A tryptophan in a short helix was the most distinctive residue of this site on an actinomycete protein of the glycerophosphodiester phosphodiesterase family. Near it lay a second helix, bearing alanines and aspartates, and a hydrophobic strand that led to a terminal phenylalanine.

Target sequence: MPARPRPLGPVLAFAHRGGAAHPDLLGLENTLAAFQHAWDLGYTHLETDVHATADGVLLAFHDAVLDRVTDRTGRVGRTPYDVVRQARVGGREPVPTFAALLHALPGATFNVDLKSARAGALLADLLDAEQAWDRVLVGSF

Starting minibinder, 72 residues: MDFEIEITKNGATLTAKIKNGRAYLRLEVDNIPPFELYSKGPVSPEMKKVFLSFIDKIKKHYDFKPDKIREL

Here is the predicted structure of the unmutated complex.
Amino acid sequence: MPARPRPLGPVLAFAHRGGAAHPDLLGLENTLAAFQHAWDLGYTHLETDVHATADGVLLAFHDAVLDRVTDRTGRVGRTPYDVVRQARVGGREPVPTFAALLHALPGATFNVDLKSARAGALLADLLDAEQAWDRVLVGSF
Amino acid sequence: MDFEIEITKNGATLTAKIKNGRAYLRLEVDNIPPFELYSKGPVSPEMKKVFLSFIDKIKKHYDFKPDKIREL
């Protein structure tokens, strides 16, 4: 009797059950602003996607390329973090590291979609280093 | 290669398996929500290494003893 996995997609996957999506946050997927907004609405369980930069920084980001949601182009996995940190989601918000989300929202738990083996390894390292095994409810890959 | 383990120690239960190329892991700790990790389909060799890394790190966290961390 396992339930189907919840959709992995926009940052508001838990938040848009029954119409919780907010137009003012369109284009701001996987940003701290979007997660903070969901948290402020009362959502303690959040969904995100993770990728790794070329130099091994774990990001909250869905696509393999920067092009759709940011003002930059190129493959995330072939781009160093110093370049990714300059990109703006929706023209205004940085791409957060996953660690930054954990630290900014200490009461939240995350369902995480691992977009690559490298992202998975980085997540394991992060949870180990921060003793944060209670901060991720479901990880999938 | 299929395997299945279940380990209980210090109020934590770790279940981990690979069956038919698909991976599943569940960590239950008293009074906190469980951690789960699962594959959506058959795992690549690279993803299998990551999965085993999760198992190793969780085992260390809940069952740390220097003499249990040996190269084997």

All structures and binding effects described here were computed, and none was measured. Every mutation was made in the binder, and residues numbered above 100 belong to the target.

In the starting model, the binder's fourth strand paired with the target through backbone hydrogen bonds, from Glu36 to Leu137 and Gly139, and from Tyr38 to Gly139 and Phe141. The binder's helix lay across the target's helices, with Val50 at Ala117, Phe54 and Ile58 at Trp133, and Lys57 in salt bridges with Asp125 and Asp128. Each step was compared with the template, the best design up to that point.

The first step combined F35A, E36M and E46A, and it ranked far worse. The binder could no longer be placed reliably. Its Phe35 had rested on the target's Val136, Glu36 had paired through its backbone, and Glu46 had only grazed Ala117. Loss of the aromatic ring was a plausible cause, though the effects could not be separated.

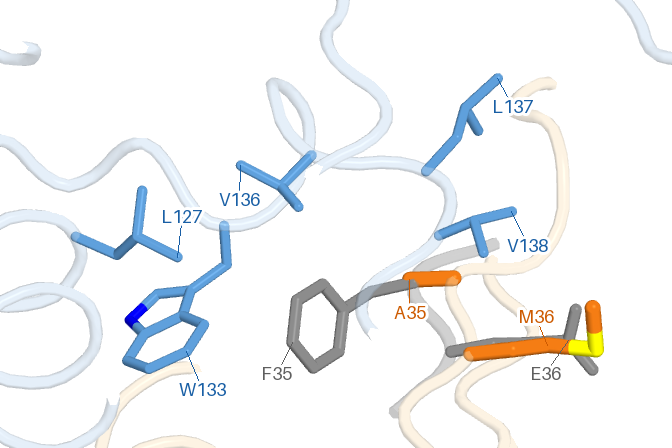
E36M and F35A near target Trp133, Val136 and Leu137, with old side chains in gray, new ones in orange and target residues in blue. Each close-up shows one of several predicted models, with close polar atoms joined by dashes; the text goes by what most predictions agree on, which may be fewer bonds.

Y38K with K40Y was predicted to be very harmful. The binder's Tyr38 had covered Val138 and Ser140, while Lys40 had formed a salt bridge with Asp113. The exchange removed a ring from one position and a charge from the other, and no dependable complex emerged.

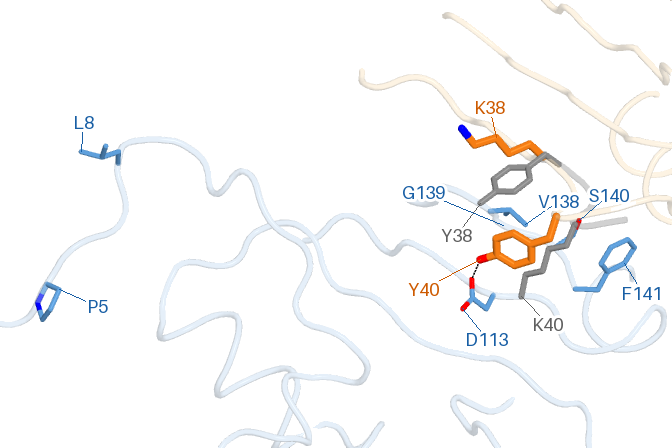
Y38K and K40Y with target Asp113 and the stretch from Val138 to Phe141.

With I32K and L37M, the modelled interaction got stronger. Binder Lys32 lay against Asp134, which isoleucine had only brushed, and Met37 touched Val138 and Phe141 where leucine had touched Gly139 and Phe141. The strand appeared to shift: Glu36 now paired with Val138, Phe35 gained Leu127 and Trp133, and Leu27 also reached Trp133. A flexible methionine and a positive charge beside an aspartate may both have favored this arrangement. The design became the template.

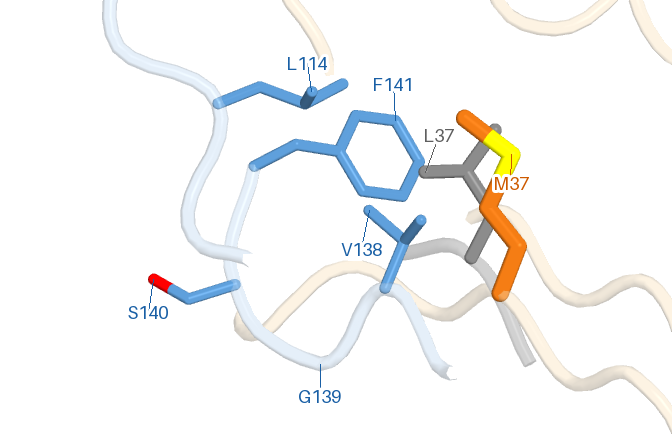
L37M beside target Leu114, Val138, Gly139 and Phe141.

V43I and H61R together left the ranking about the same. Binder residue 43 stayed on Phe141. Arg61 gave up the histidine's hydrogen bond to Gln131 but formed a salt bridge with Asp128, and the binder's Tyr62 bonded to Gln131 instead. The polar contacts seemed to trade evenly, and the template was kept.

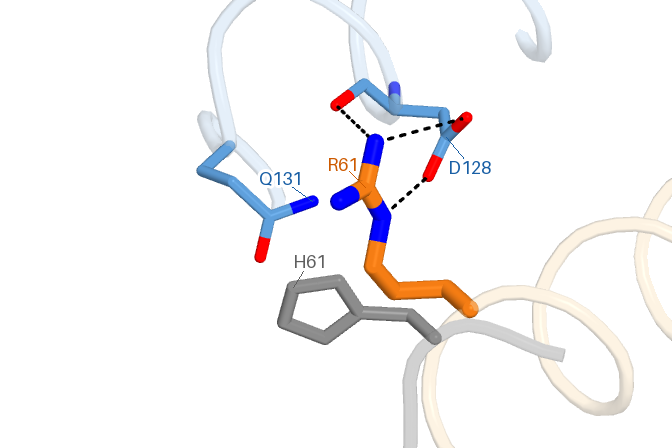
H61R with target Asp128 and Gln131.

The pair S39P and V50E ranked far worse, leaving the binder's position uncertain. Its Ser39 had touched Phe141, and Val50 had fitted against Ala117 and Gly120. That small, nonpolar patch offered a glutamate no counter-charge, and proline may have strained the loop after the pairing strand.

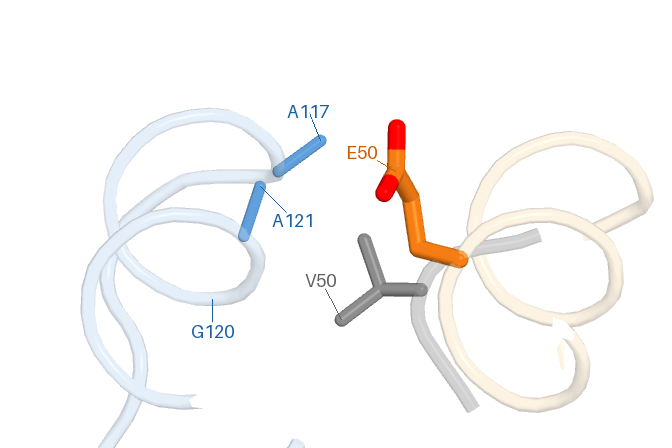
V50E laid onto the earlier pose, facing target Ala117, Gly120 and Ala121.

A23S and I58P were likewise predicted to do great harm, and no credible pose was found. The binder's Ala23 had been at the margin of Phe141, whereas Ile58 had leaned on Trp133. Proline lacks the amide hydrogen that a helix needs, making it the likelier culprit.

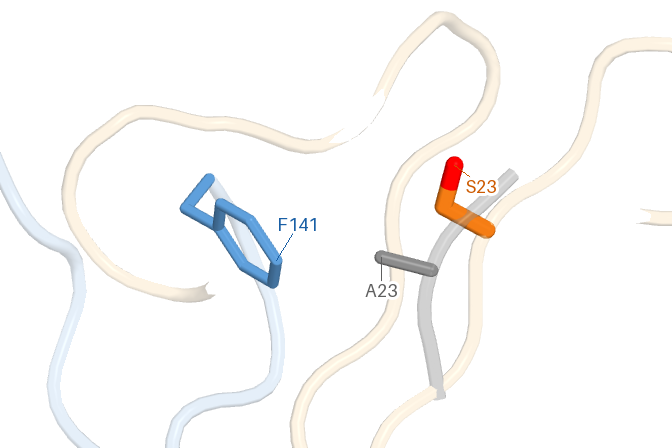
A23S laid onto the earlier pose, near target Phe141.

The modelled interaction weakened with F35Q and H61F. Binder Phe35 had sat among Leu127, Trp133, Val136 and Val138. Glutamine left this hydrophobic cluster, bonding to the backbone of Val136 and touching Leu137, and the Glu36 pairing with Val138 disappeared. Phe61 reached Trp133 and Asp134 but could not hydrogen-bond to Gln131. Its added surface apparently did not repay these losses.

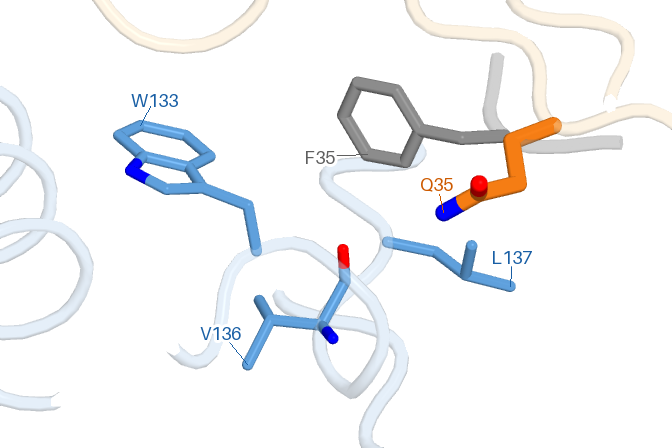
F35Q with target Trp133, Val136 and Leu137, the old binder laid onto the new pose.

A step carrying L27H, M37L and K57R ranked worse. Binder His27 lost hold of Trp133, although Arg57 bridged both Asp125 and Asp128. Leu37 returned to Gly139 and Phe141, Glu36 paired with Leu137 again, and Phe35 withdrew from Leu127 and Trp133. This resembled the starting arrangement, suggesting that methionine helped to maintain the shifted strand.

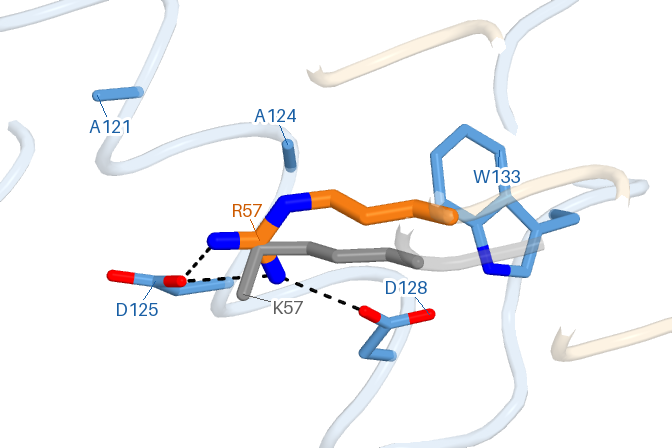
K57R with target Ala124, Asp125, Asp128 and Trp133.

P33W with F35Y made the modelled interaction much weaker, and the complex could not be predicted with confidence. The binder's Pro33 had rested against Asp134. Tryptophan there may have crowded the loop, while tyrosine at 35 would have brought a hydroxyl into the nonpolar cluster around Leu127 and Val138.

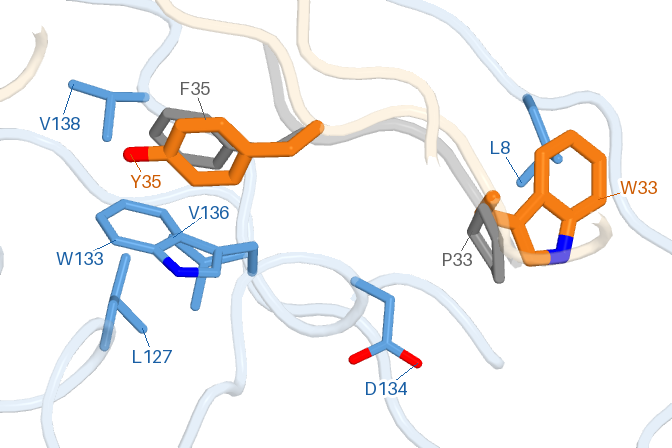
F35Y and P33W laid onto the earlier pose, with target Leu127, Trp133, Asp134, Val136 and Val138.

L27V and E36A were predicted to be harmless, though no improvement, and were not retained. Binder Ala36 kept the hydrogen bonding to Val138, as expected of a contact made by the main chain. Val27 fell short of Trp133 and Phe35 lost Leu127, but the binder's Lys57 and His61 moved onto the tryptophan, perhaps compensating.

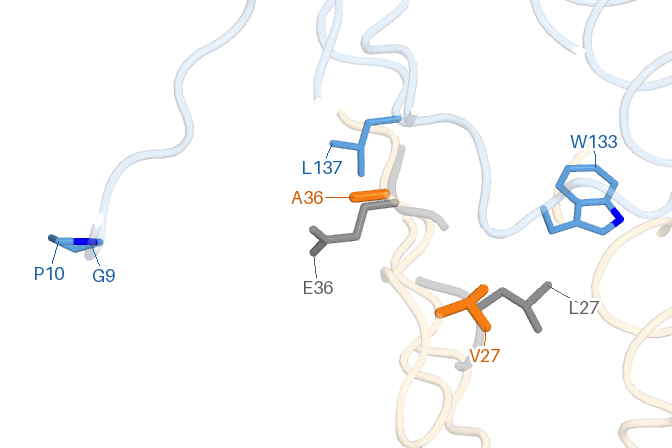
E36A and L27V with target Gly9, Pro10, Trp133 and Leu137.

The combination of L27F, V43I and F51L ranked worse. Binder Phe27 still touched Trp133 and Ile43 still touched Phe141, while Leu51 lost the contact its predecessor had made with Phe141. That loss or the extra bulk at 27 could have mattered, but the contacts did not settle the question.

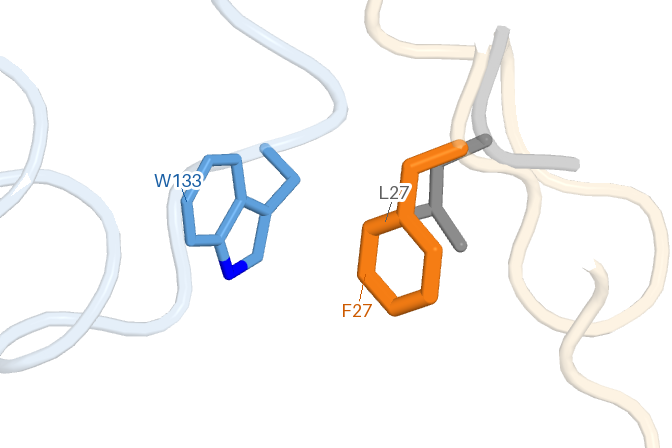
L27F beside target Trp133.

F35M and K57I were predicted to be strongly harmful. The binder lost both the ring in the hydrophobic cluster and the charge that had paired with Asp125, and it found no reliable position. Isoleucine could imitate the nonpolar stem of lysine against Ala124, but had nothing to offer the neighboring aspartates.

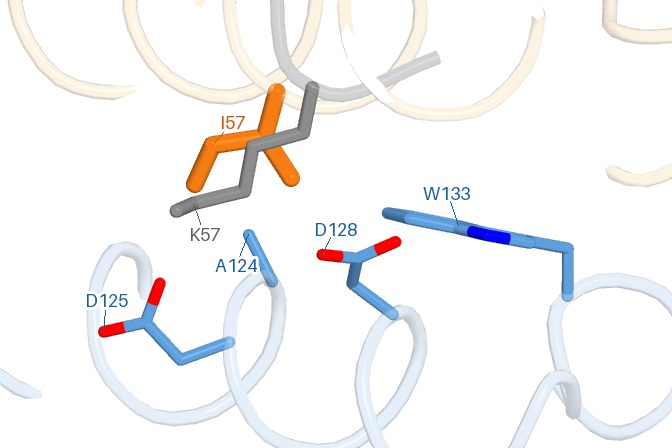
K57I with target Ala124, Asp125, Asp128 and Trp133.

When V43I was paired with F54I, the design ranked better. Binder Ile43 remained on Phe141. Ile54 kept Ala124 and Trp133 while releasing Leu123, and Val50 gained Ala121, so the smaller side chain may have let the helices settle together. V43I had already appeared in a neutral step, which pointed toward F54I without isolating it. Both mutations entered the template.

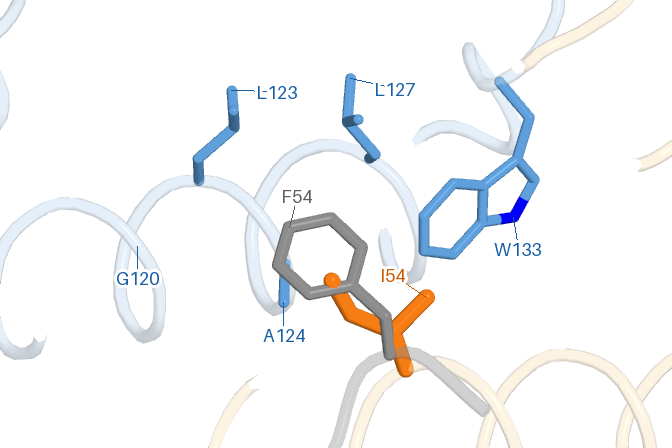
F54I among target Gly120, Leu123, Ala124, Leu127 and Trp133.

A23I with L27I weakened the modelled interaction. In this template, binder Ala23 had touched Phe141 and Leu27 had touched Trp133, and neither isoleucine held its contact. Since valine at 27 had lost the same contact without evident cost, the added bulk at 23 was the more suspect change.

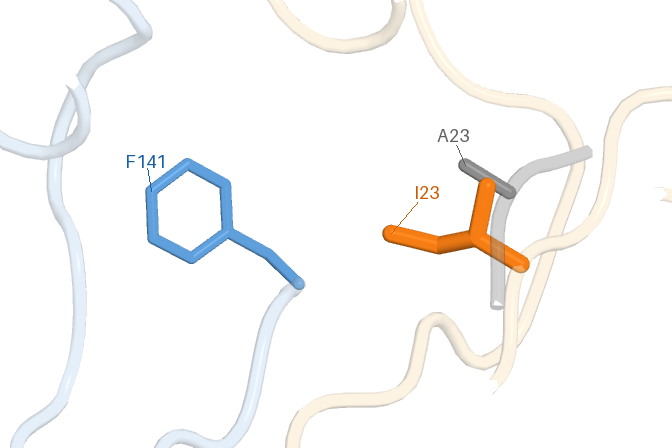
A23I near target Phe141.

A23E, P34I and S39G ranked far worse as a group. Binder Glu23 stayed against Phe141, putting a charge beside a nonpolar ring, and Gly39 all but lost that residue. Ile34 met Asp134, whereas proline had skimmed Val136 and Leu137, and the binder's Lys32 and Leu27 lost their partners. Removing a proline and adding a glycine may also have loosened both ends of the pairing strand.

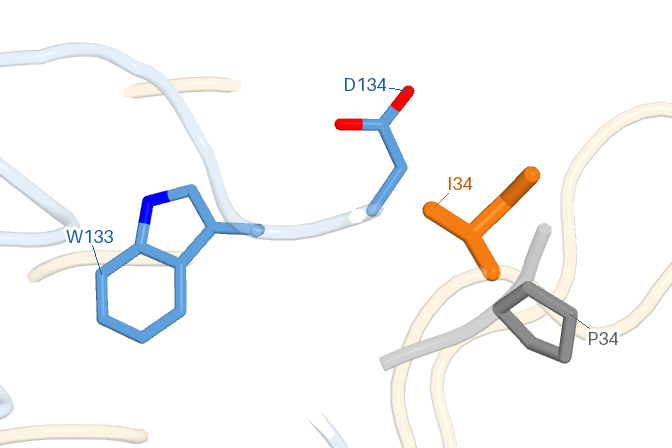
P34I with target Trp133 and Asp134.

The mutations E6N, Y38R and F51V were predicted to be helpful. Binder residue 6 stayed clear of the target, and residue 51 was marginal to Phe141 both before and after. Arg38 only grazed Val138 and Phe141, giving up the tyrosine's backbone bonding to Val138 and its contact with Gly139. The contacts did not explain the gain, but all three mutations were carried into the template.

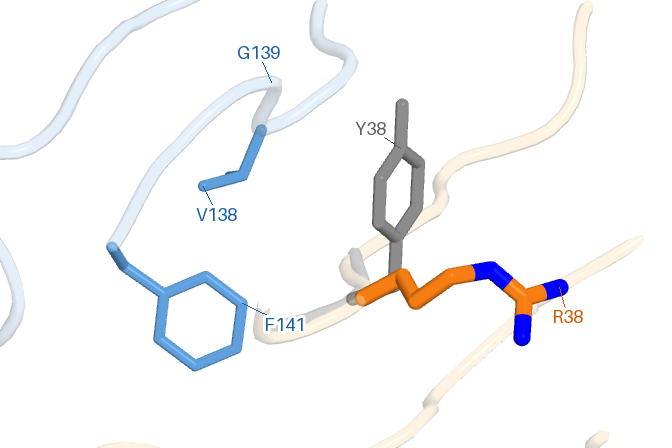
Y38R beside target Val138, Gly139 and Phe141.

K40S with I58L made no appreciable difference to the modelled interaction. Binder Lys40 had by now no salt bridge and only a glancing contact with Gly139, and serine was similarly peripheral. Leu58 took over the contact with Trp133, suggesting that either aliphatic shape would serve. The template stayed as it was.

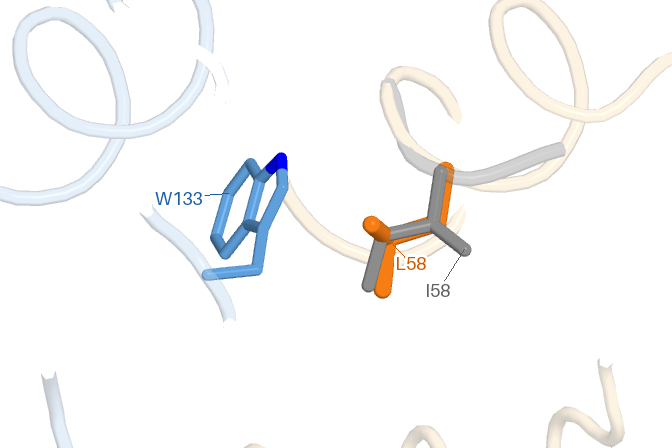
I58L against target Trp133.

P34Y, F35I and R38E produced a design that ranked far worse. Binder Tyr34 reached Trp133 and Asp134, but Ile35 only skirted the cluster that phenylalanine had filled. The strand reverted to its starting pairing, with Glu36 bonded to Leu137 and Gly139, and Glu38 to Gly139 and Phe141. The added backbone bonds apparently could not make up for the lost side-chain packing.

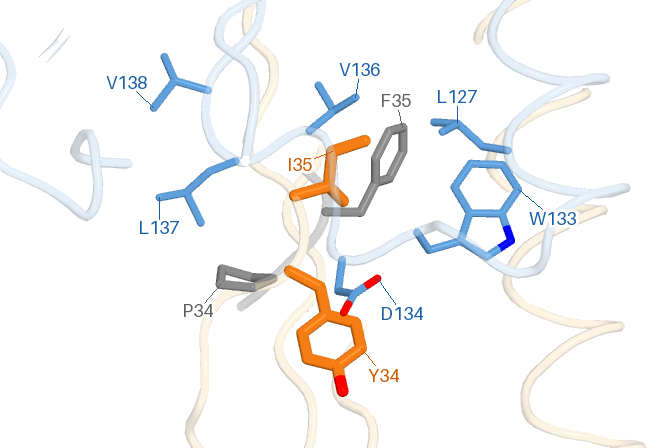
F35I and P34Y with target Leu127, Trp133, Asp134, Val136 and Val138.

With A23W, P33V and K57M, the modelled interaction became far weaker, and no trustworthy pose remained. The binder's Ala23 had sat against Phe141, perhaps with too little room for tryptophan, and Pro33 had lain against Asp134. Methionine approached lysine in length but could not form its salt bridges to Asp125 and Asp128.

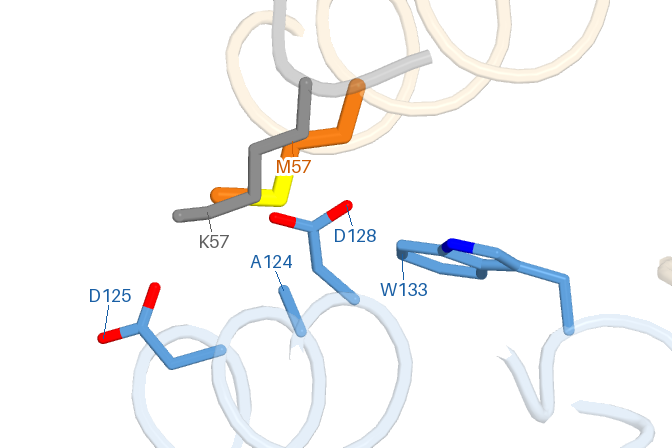
K57M with target Ala124, Asp125, Asp128 and Trp133.

The best design overall carried E6N, I32K, L37M, Y38R, V43I, F51V and F54I. It ranked far better than the start, and its interface was predicted with confidence.

Final sequence: MDFEINITKNGATLTAKIKNGRAYLRLEVDNKPPFEMRSKGPISPEMKKVVLSIIDKIKKHYDFKPDKIREL

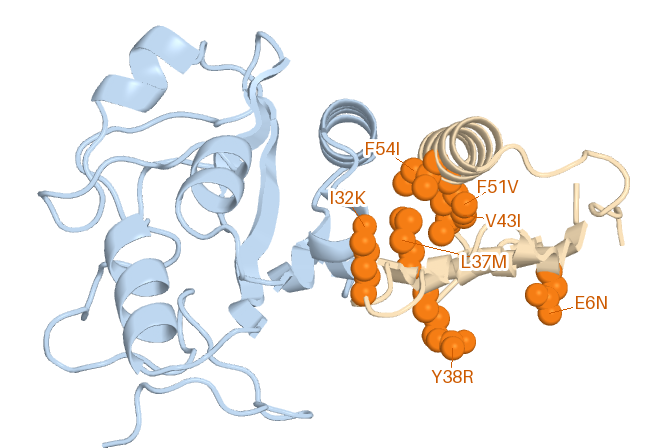
The final complex, with the target in pale blue, the binder in pale orange and side chains that differ from the start as orange spheres.

The predictions favored a binder that enclosed the target's Trp133 between a strand and a helix, although mutations always came in groups and individual roles remained inferences. On the strand, they favored phenylalanine at 35, seated among Leu127, Trp133, Val136 and Val138, and methionine at 37, spanning Val138 and Phe141. Position 36 supplied backbone pairing and tolerated alanine. Around Phe141, the preferred binder had a small Ala23 together with Ser39, Ile43 and Met47, while Lys32 and Pro33 lay against Asp134.

On the binder's helix, the predictions favored compact nonpolar side chains: valine at 50 against Ala117, Gly120 and Ala121, isoleucine at 54 against Ala124 and Trp133, and isoleucine or leucine at 58. They also favored lysine at 57 facing Asp125 and Asp128, and a polar histidine or arginine at 61 near Gln131. The changes to avoid, each seen only in designs that ranked worse, were replacing Phe35, enlarging Ala23, removing the charge at 57, placing an acid at 50, putting proline at 39 or 58, and giving up the prolines at 33 and 34.